Side-chain replacements in a minibinder against an MmyB-like regulator

The starting design was a 66-residue helical minibinder that rested its first and third helices against a helical face of the target, the MmyB-like transcription regulator ligand binding domain-containing protein from Curtobacterium. All structures and binding outcomes here were estimated by computation and have not been measured.

Target sequence: MPWDRTSDAAFDEQVGSLPDATIVIDRYLDIVAANPLAEALSGALTVGSNLARSMFLDPVLHVTVDDWEHHAAVTVAALRGEVRAHPADRRYVDVVGELMTRSSWFVGDWVRTPLAVPPTSVIAFEHPTVGALTLRFVRLRRPSDEYVFVMWTGANRASIVALHQLSRLISQTPTSTTS

Starting binder sequence: SISNIDVGKLLFPLVEELIAKVGDMDDDDIEDLVDELIEELGLEPTKDVKKFIRKLLKQIREHVRR

Here is the predicted structure of the unmutated complex.
Amino acid sequence: MPWDRTSDAAFDEQVGSLPDATIVIDRYLDIVAANPLAEALSGALTVGSNLARSMFLDPVLHVTVDDWEHHAAVTVAALRGEVRAHPADRRYVDVVGELMTRSSWFVGDWVRTPLAVPPTSVIAFEHPTVGALTLRFVRLRRPSDEYVFVMWTGANRASIVALHQLSRLISQTPTSTTS
Amino acid sequence: SISNIDVGKLLFPLVEELIAKVGDMDDDDIEDLVDELIEELGLEPTKDVKKFIRKLLKQIREHVRR
Repeated sequence: MPWDRTSDAAFDEQVGSLPDATIVIDRYLDIVAANPLAEALSGALTVGSNLARSMFLDPVLHVTVDDWEHHAAVTVAALRGEVRAHPADRRYVDVVGELMTRSSWFVGDWVRTPLAVPPTSVIAFEHPTVGALTLRFVRLRRPSDEYVFVMWTGANRASIVALHQLSRLISQTPTSTTS
Repeated sequence: SISNIDVGKLLFPLVEELIAKVGDMDDDDIEDLVDELIEELGLEPTKDVKKFIRKLLKQIREHVRR
């Protein structure tokens, strides 16, 4: 039952078998599973991290993500939408209340008049190992599941090559024949 | 003993009302609102709680006025 979540270990098995960088998030944007390639893309893509907390509180993302302001606005718009769709769910208070406390940028983005912010499906950033990456990403949610799989692929040839290079680097076991 | 993050969590349900109110408030109005929020939320009126709520309300006011 690869799509039927009964524990975090079941998601770990599902994403671990996928060739593309993949995470699973819940509706609060908490990461509940991530495969090795996703973790290699960014420290923000590790289990226990929250995508919104990382966007607003991780200074590395602020300087390395191209057009960070647009991605930050998309993140706030998503959280506002979830809060409006689930007004009785107090668990959104934990994420949004913390971010309002710790990020003046988040307060500013929340205060602005709600505008339809064009969704993003591409992100460009500087990776410490493989250099500039432009990645396309998709969000996949089954109708019966509140969890979302997020998958990244290269948006151009250079990024496809860089992702393959990164994948080979993380799959390399230190070669015992060279020790 | 209550953290600023916990105060922020208590204030979040009111945030849209605060956005609507604070743009026209001067600093004295802000101090009155701080006292009202402390009473409404059942908070201890410590220096730290007042300072945090004041800071947050002034941040909201600044962003509304832009």

On the binder's first helix, Phe12 lay among the target's Val83, Val93, Val96, Met100 and Trp110, with Ile5, Val15 and Ile19 making further contacts along the helix. Binder Lys9 formed a salt bridge with target Asp94, and binder Glu16 formed one with Arg80 while hydrogen bonding to Trp110. From the third helix, Phe52 met the target's Thr101, and Ile60 and His63 met its Val111. Each mutant was compared with the parent, meaning the best design up to that point.

Following I5T, the complex was predicted to be about as stable as before. Binder Ile5 had leaned against target Glu98 and Thr101, and the smaller, more polar threonine kept only Glu98. The contact with Thr101 apparently mattered little. The parent stayed unchanged.

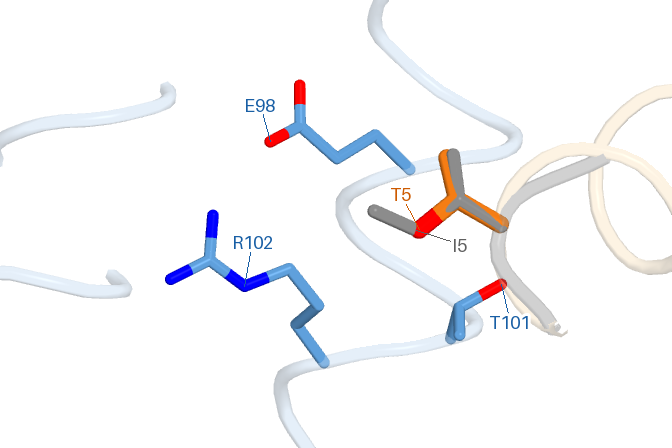
I5T beside target Glu98, Thr101 and Arg102, with the old side chain gray, the new one orange and the target's residues blue. These views use one predicted model apiece and draw its polar contacts as dashes; a bond that most other predictions lack is treated as absent in the text.

Predicted binding after F12H deteriorated sharply. The mutant could not be placed reliably on the target, so its contacts are unknown. Histidine keeps a ring but adds polar nitrogens, which probably suited the target's greasy patch of valines, Met100 and Trp110 poorly. Phe12 was retained.

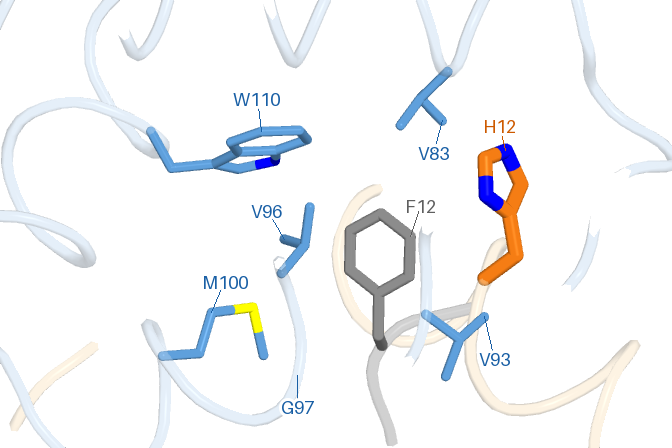
F12H laid onto the parent's pose, among target Val83, Val93, Val96, Met100 and Trp110.

Introduced into the binder, H63D was a predicted improvement. Histidine had touched target Val107, Gly108 and Val111. Aspartate gave up Val107, which binder Gln59 now reached, and added a hydrogen bond to the Gly108 backbone. Its negative charge may also have suited the nearby target Arg112. This mutant became the parent.

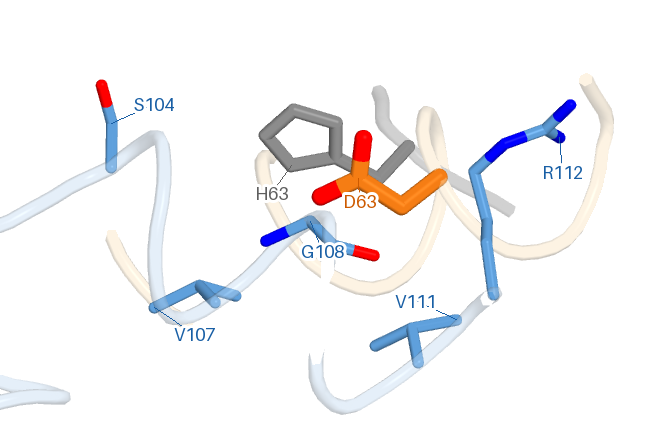
H63D with target Val107, Gly108, Val111 and Arg112.

G8M left the modelled hold on the target tighter. Glycine had only grazed target Gly97 and Thr101, whereas methionine settled against Gly97 and Met100. A glycine on a target helix leaves a hollow, and the flexible nonpolar side chain plausibly filled it. The gain came even though binder Asp63 lost its hydrogen bond to Gly108. Met8 was carried forward.

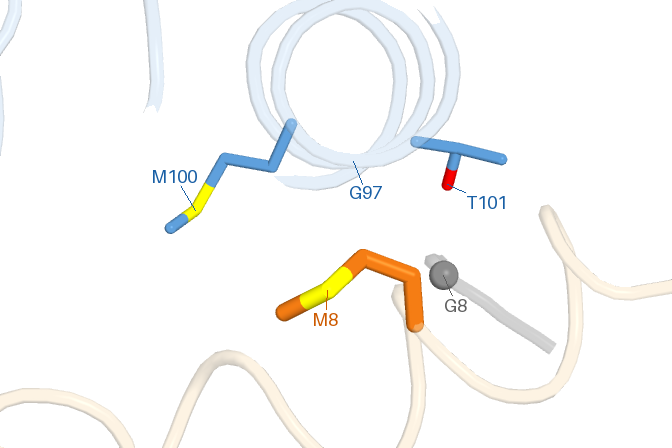
G8M with target Gly97, Met100 and Thr101.

With I19V, the computed complex was far less stable. Both isoleucine and valine touched target Val111, so the contacts alone do not explain the drop. The missing carbon may have loosened the fit there or within the binder itself. The parent kept Ile19.

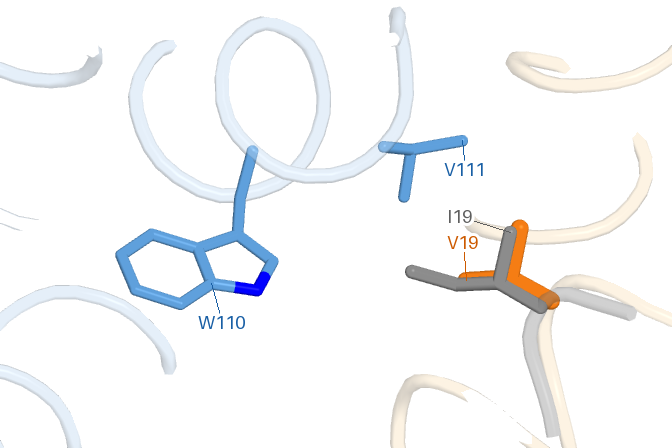
I19V next to target Trp110 and Val111.

After V15I+I19V, predicted binding deteriorated. Binder position 15 still met target Met100, and position 19 still met Val111. The loss was milder than with I19V alone in the same parent, suggesting that the larger Ile15 partly compensated for the smaller Val19. The pair was not adopted.

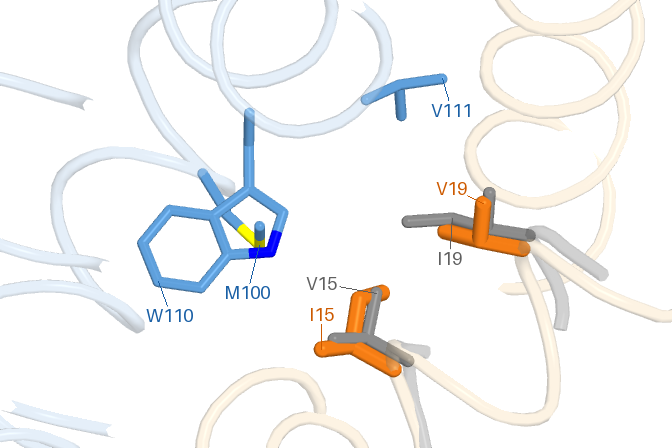
V15I+I19V with target Met100, Trp110 and Val111.

E16R was a large setback for predicted binding, and no dependable bound arrangement emerged. Binder Glu16 had paired with target Arg80 and hydrogen bonded to Trp110. Arginine would face Arg80 with a like charge and could not accept the tryptophan's hydrogen bond, so both interactions were probably forfeited. Glu16 stayed.

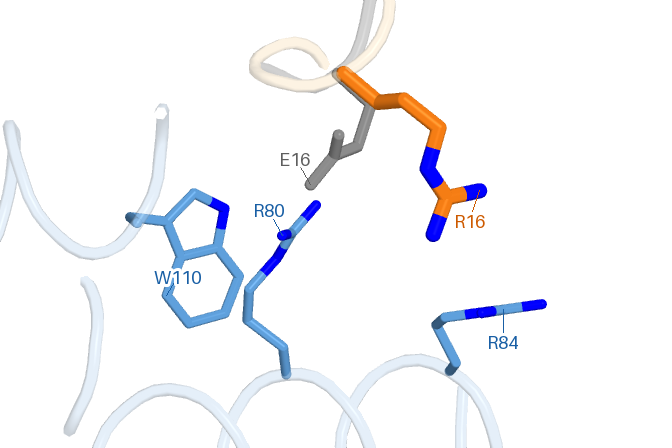
E16R superimposed on the parent's pose, near target Arg80, Arg84 and Trp110.

N4E+I5E left the expected grip much as it was. Binder position 4 only brushed target Thr101, before and after. Glu5 lost the isoleucine's contact with Thr101 and lay against target Glu98 despite their shared negative charge. As with I5T, position 5 seemed forgiving, perhaps because water can screen charges at the rim of an interface. The parent was kept.

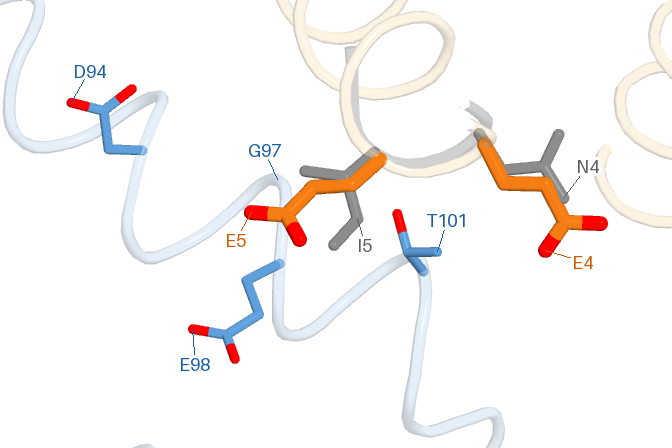
N4E+I5E with target Asp94, Gly97, Glu98 and Thr101.

Following D63Y, the complex was predicted to be less stable. In this parent, binder Asp63 formed a salt bridge with target Arg112. Tyrosine gave that up, touched Val107 and hydrogen bonded to the Ser104 backbone, while binder Gln59 lost its own contacts with those same residues. The ring thus seemed to displace a neighbour while sacrificing a useful charge. Asp63 remained.

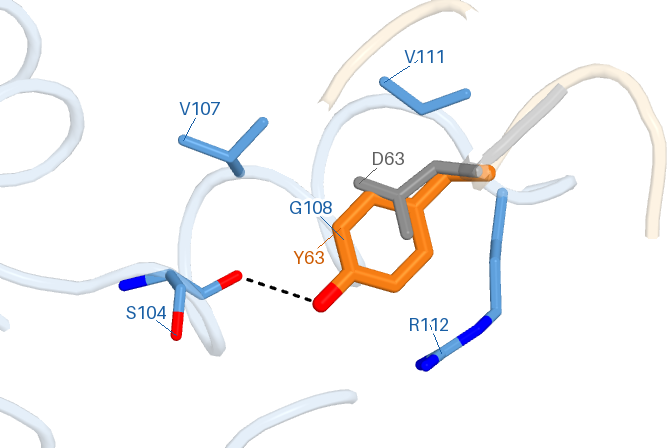
D63Y with target Ser104, Val107, Gly108, Val111 and Arg112.

Computed binding after N4Y fell steeply, and the model found no convincing position for the binder. Asn4 had scarcely reached target Thr101, and glutamate had been tolerated in its place, so the old contacts offer no explanation. A bulky ring may have crowded the interface or disturbed the start of the binder's helix. The replacement was dropped.

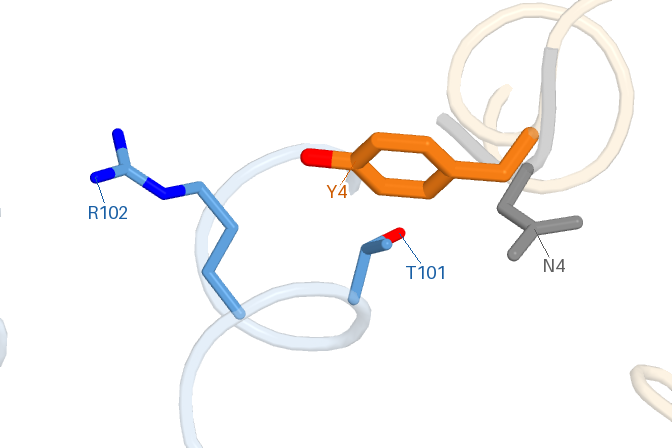
N4Y laid onto the parent's pose, beside target Thr101 and Arg102.

E16F was a major predicted setback, again without a trustworthy model of the complex. Phenylalanine could supply neither the salt bridge to target Arg80 nor the hydrogen bond to Trp110. Taken with E16R, this suggested that the site needed the carboxylate itself, beyond simply avoiding a positive charge. The parent was unchanged.

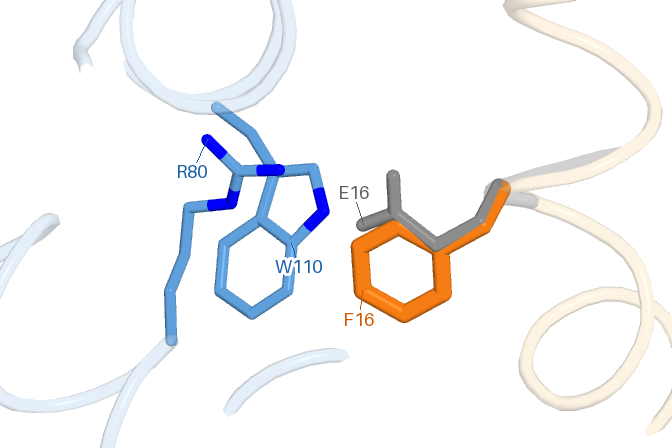
E16F superimposed on the parent's pose, with target Arg80 and Trp110.

F12M+V15I made the predicted hold tighter. Binder Met12 kept target Val96 but exchanged the phenylalanine's other partners for Tyr92 and Gly97. Ile15 stayed against Met100, and binder Pro13 gained a contact with target Arg90. Methionine, unlike histidine, preserved the nonpolar character of position 12, and its flexibility may have let the helix settle differently. Neither replacement was tried alone, so the credit belongs to the pair, which entered the parent together.

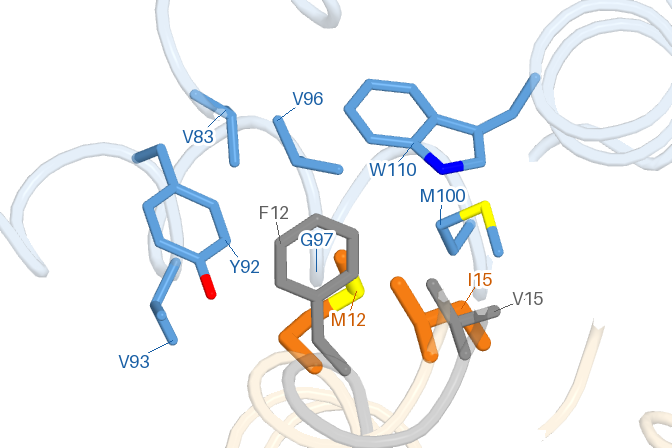
F12M+V15I with target Tyr92, Val93, Val96, Gly97, Met100 and Trp110.

With I19T, the modelled complex was much less stable. Threonine hardly reached target Val111. Binder Glu16 also lost its hydrogen bond to Trp110 and Pro13 left Arg90, although Met12 gained Trp110. Since the nonpolar valine had also fared badly, reduced size was the likelier common cause than polarity. Ile19 was retained.

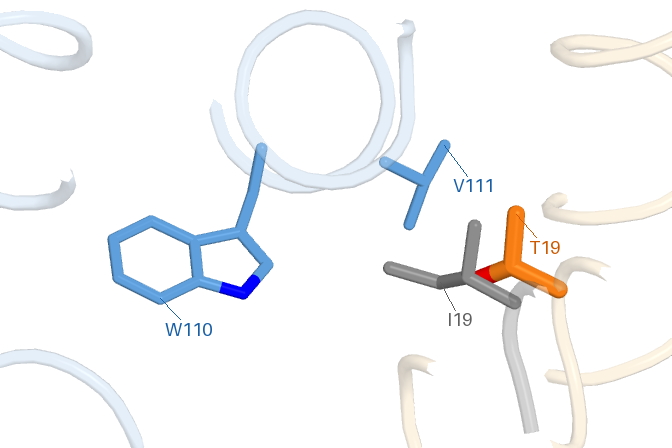
I19T next to target Trp110 and Val111.

Expected binding after Q59N deteriorated. Binder Gln59 had hydrogen bonded to the backbone of target Ser104 and rested against Ser104 and Val107. Asparagine offers the same amide on a chain one carbon shorter, and it made no lasting contact with the target, presumably for lack of reach. Gln59 stayed.

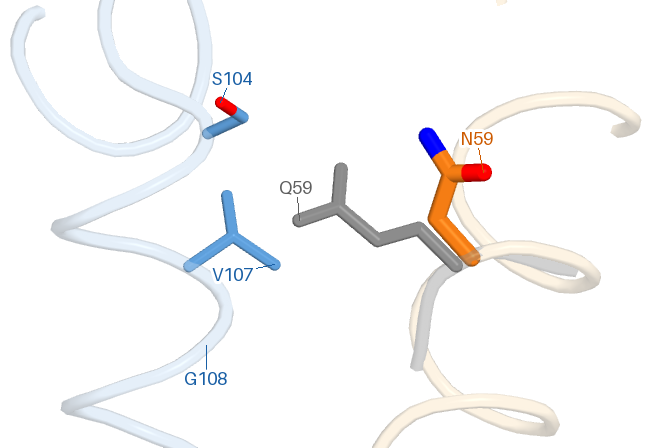
Q59N with target Ser104, Val107 and Gly108.

M8G was a severe setback for predicted binding. Restoring glycine reduced the packing against target Gly97 and Met100 to a glancing touch, and new contacts from binder Lys9 and Met12 did not make up for it. This agreed with the earlier gain from G8M. Methionine probably filled space at the interface, and it also favors a helix more than glycine does. Met8 was kept.

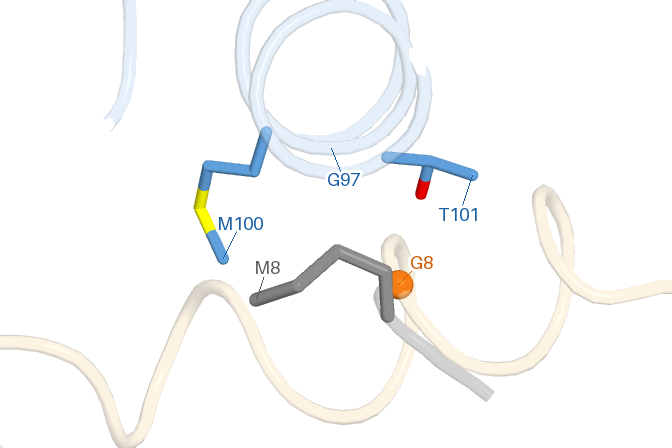
M8G with target Gly97, Met100 and Thr101.

M12K+D63K left the computed hold far looser, with no reliable placement on the target. Lys12 would bring a charge to the patch around target Tyr92 and Val96, and Lys63 would set a positive charge beside target Arg112, which Asp63 had touched. Either could have done the damage, and their effects could not be separated. Neither was adopted.

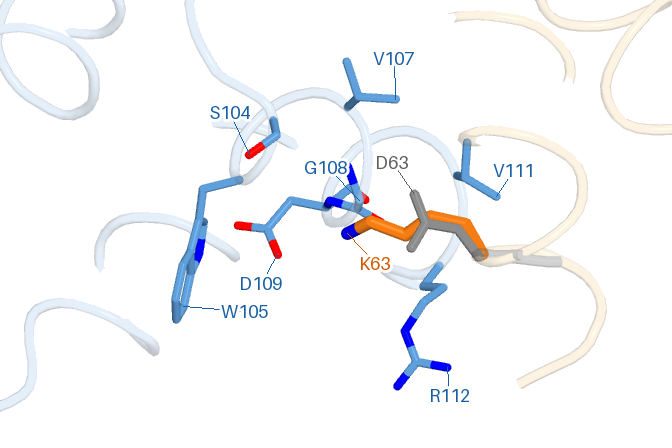
D63K laid onto the parent's pose, near target Val107, Gly108, Val111 and Arg112.

The best design overall carried G8M+F12M+V15I+H63D. It had a confidently modelled interface and was predicted to bind far better than the starting design.

Final binder sequence: SISNIDVMKLLMPLIEELIAKVGDMDDDDIEDLVDELIEELGLEPTKDVKKFIRKLLKQIREDVRR

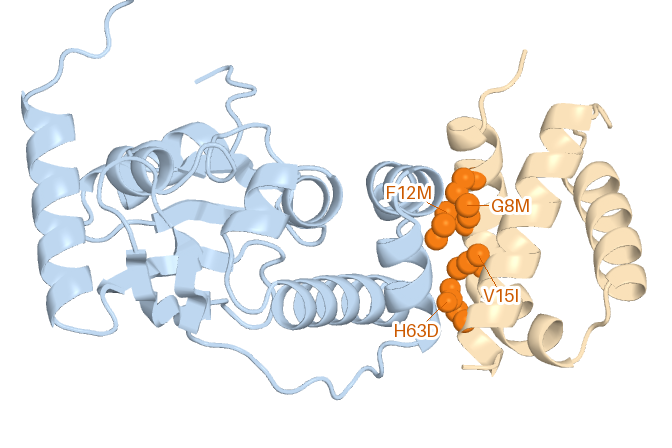
The whole final complex, with the target pale blue, the binder pale orange and the side chains that differ from the start as orange spheres.

The predictions favored a binder whose first helix covers the target's nonpolar surface with closely fitted side chains: methionine at 8 against Gly97 and Met100, methionine at 12 against Tyr92, Val96 and Gly97 together with isoleucine at 15 against Met100, and isoleucine at 19 against Val111. Around this strip, they favored glutamate at binder position 16 for target Arg80 and Trp110, glutamine at 59 to reach the Ser104 backbone, and aspartate at 63 near Arg112. Binder Lys9, Phe52 and Ile60 also sat in the final interface but were never varied, while position 5 accepted polar residues without benefit.

The predictions argued against smaller side chains at binder positions 8, 19 and 59, against losing the acid at 16 or 63, against histidine at 12, and against tyrosine at 4. Lysines at 12 and 63 were also disfavored, though only tested together.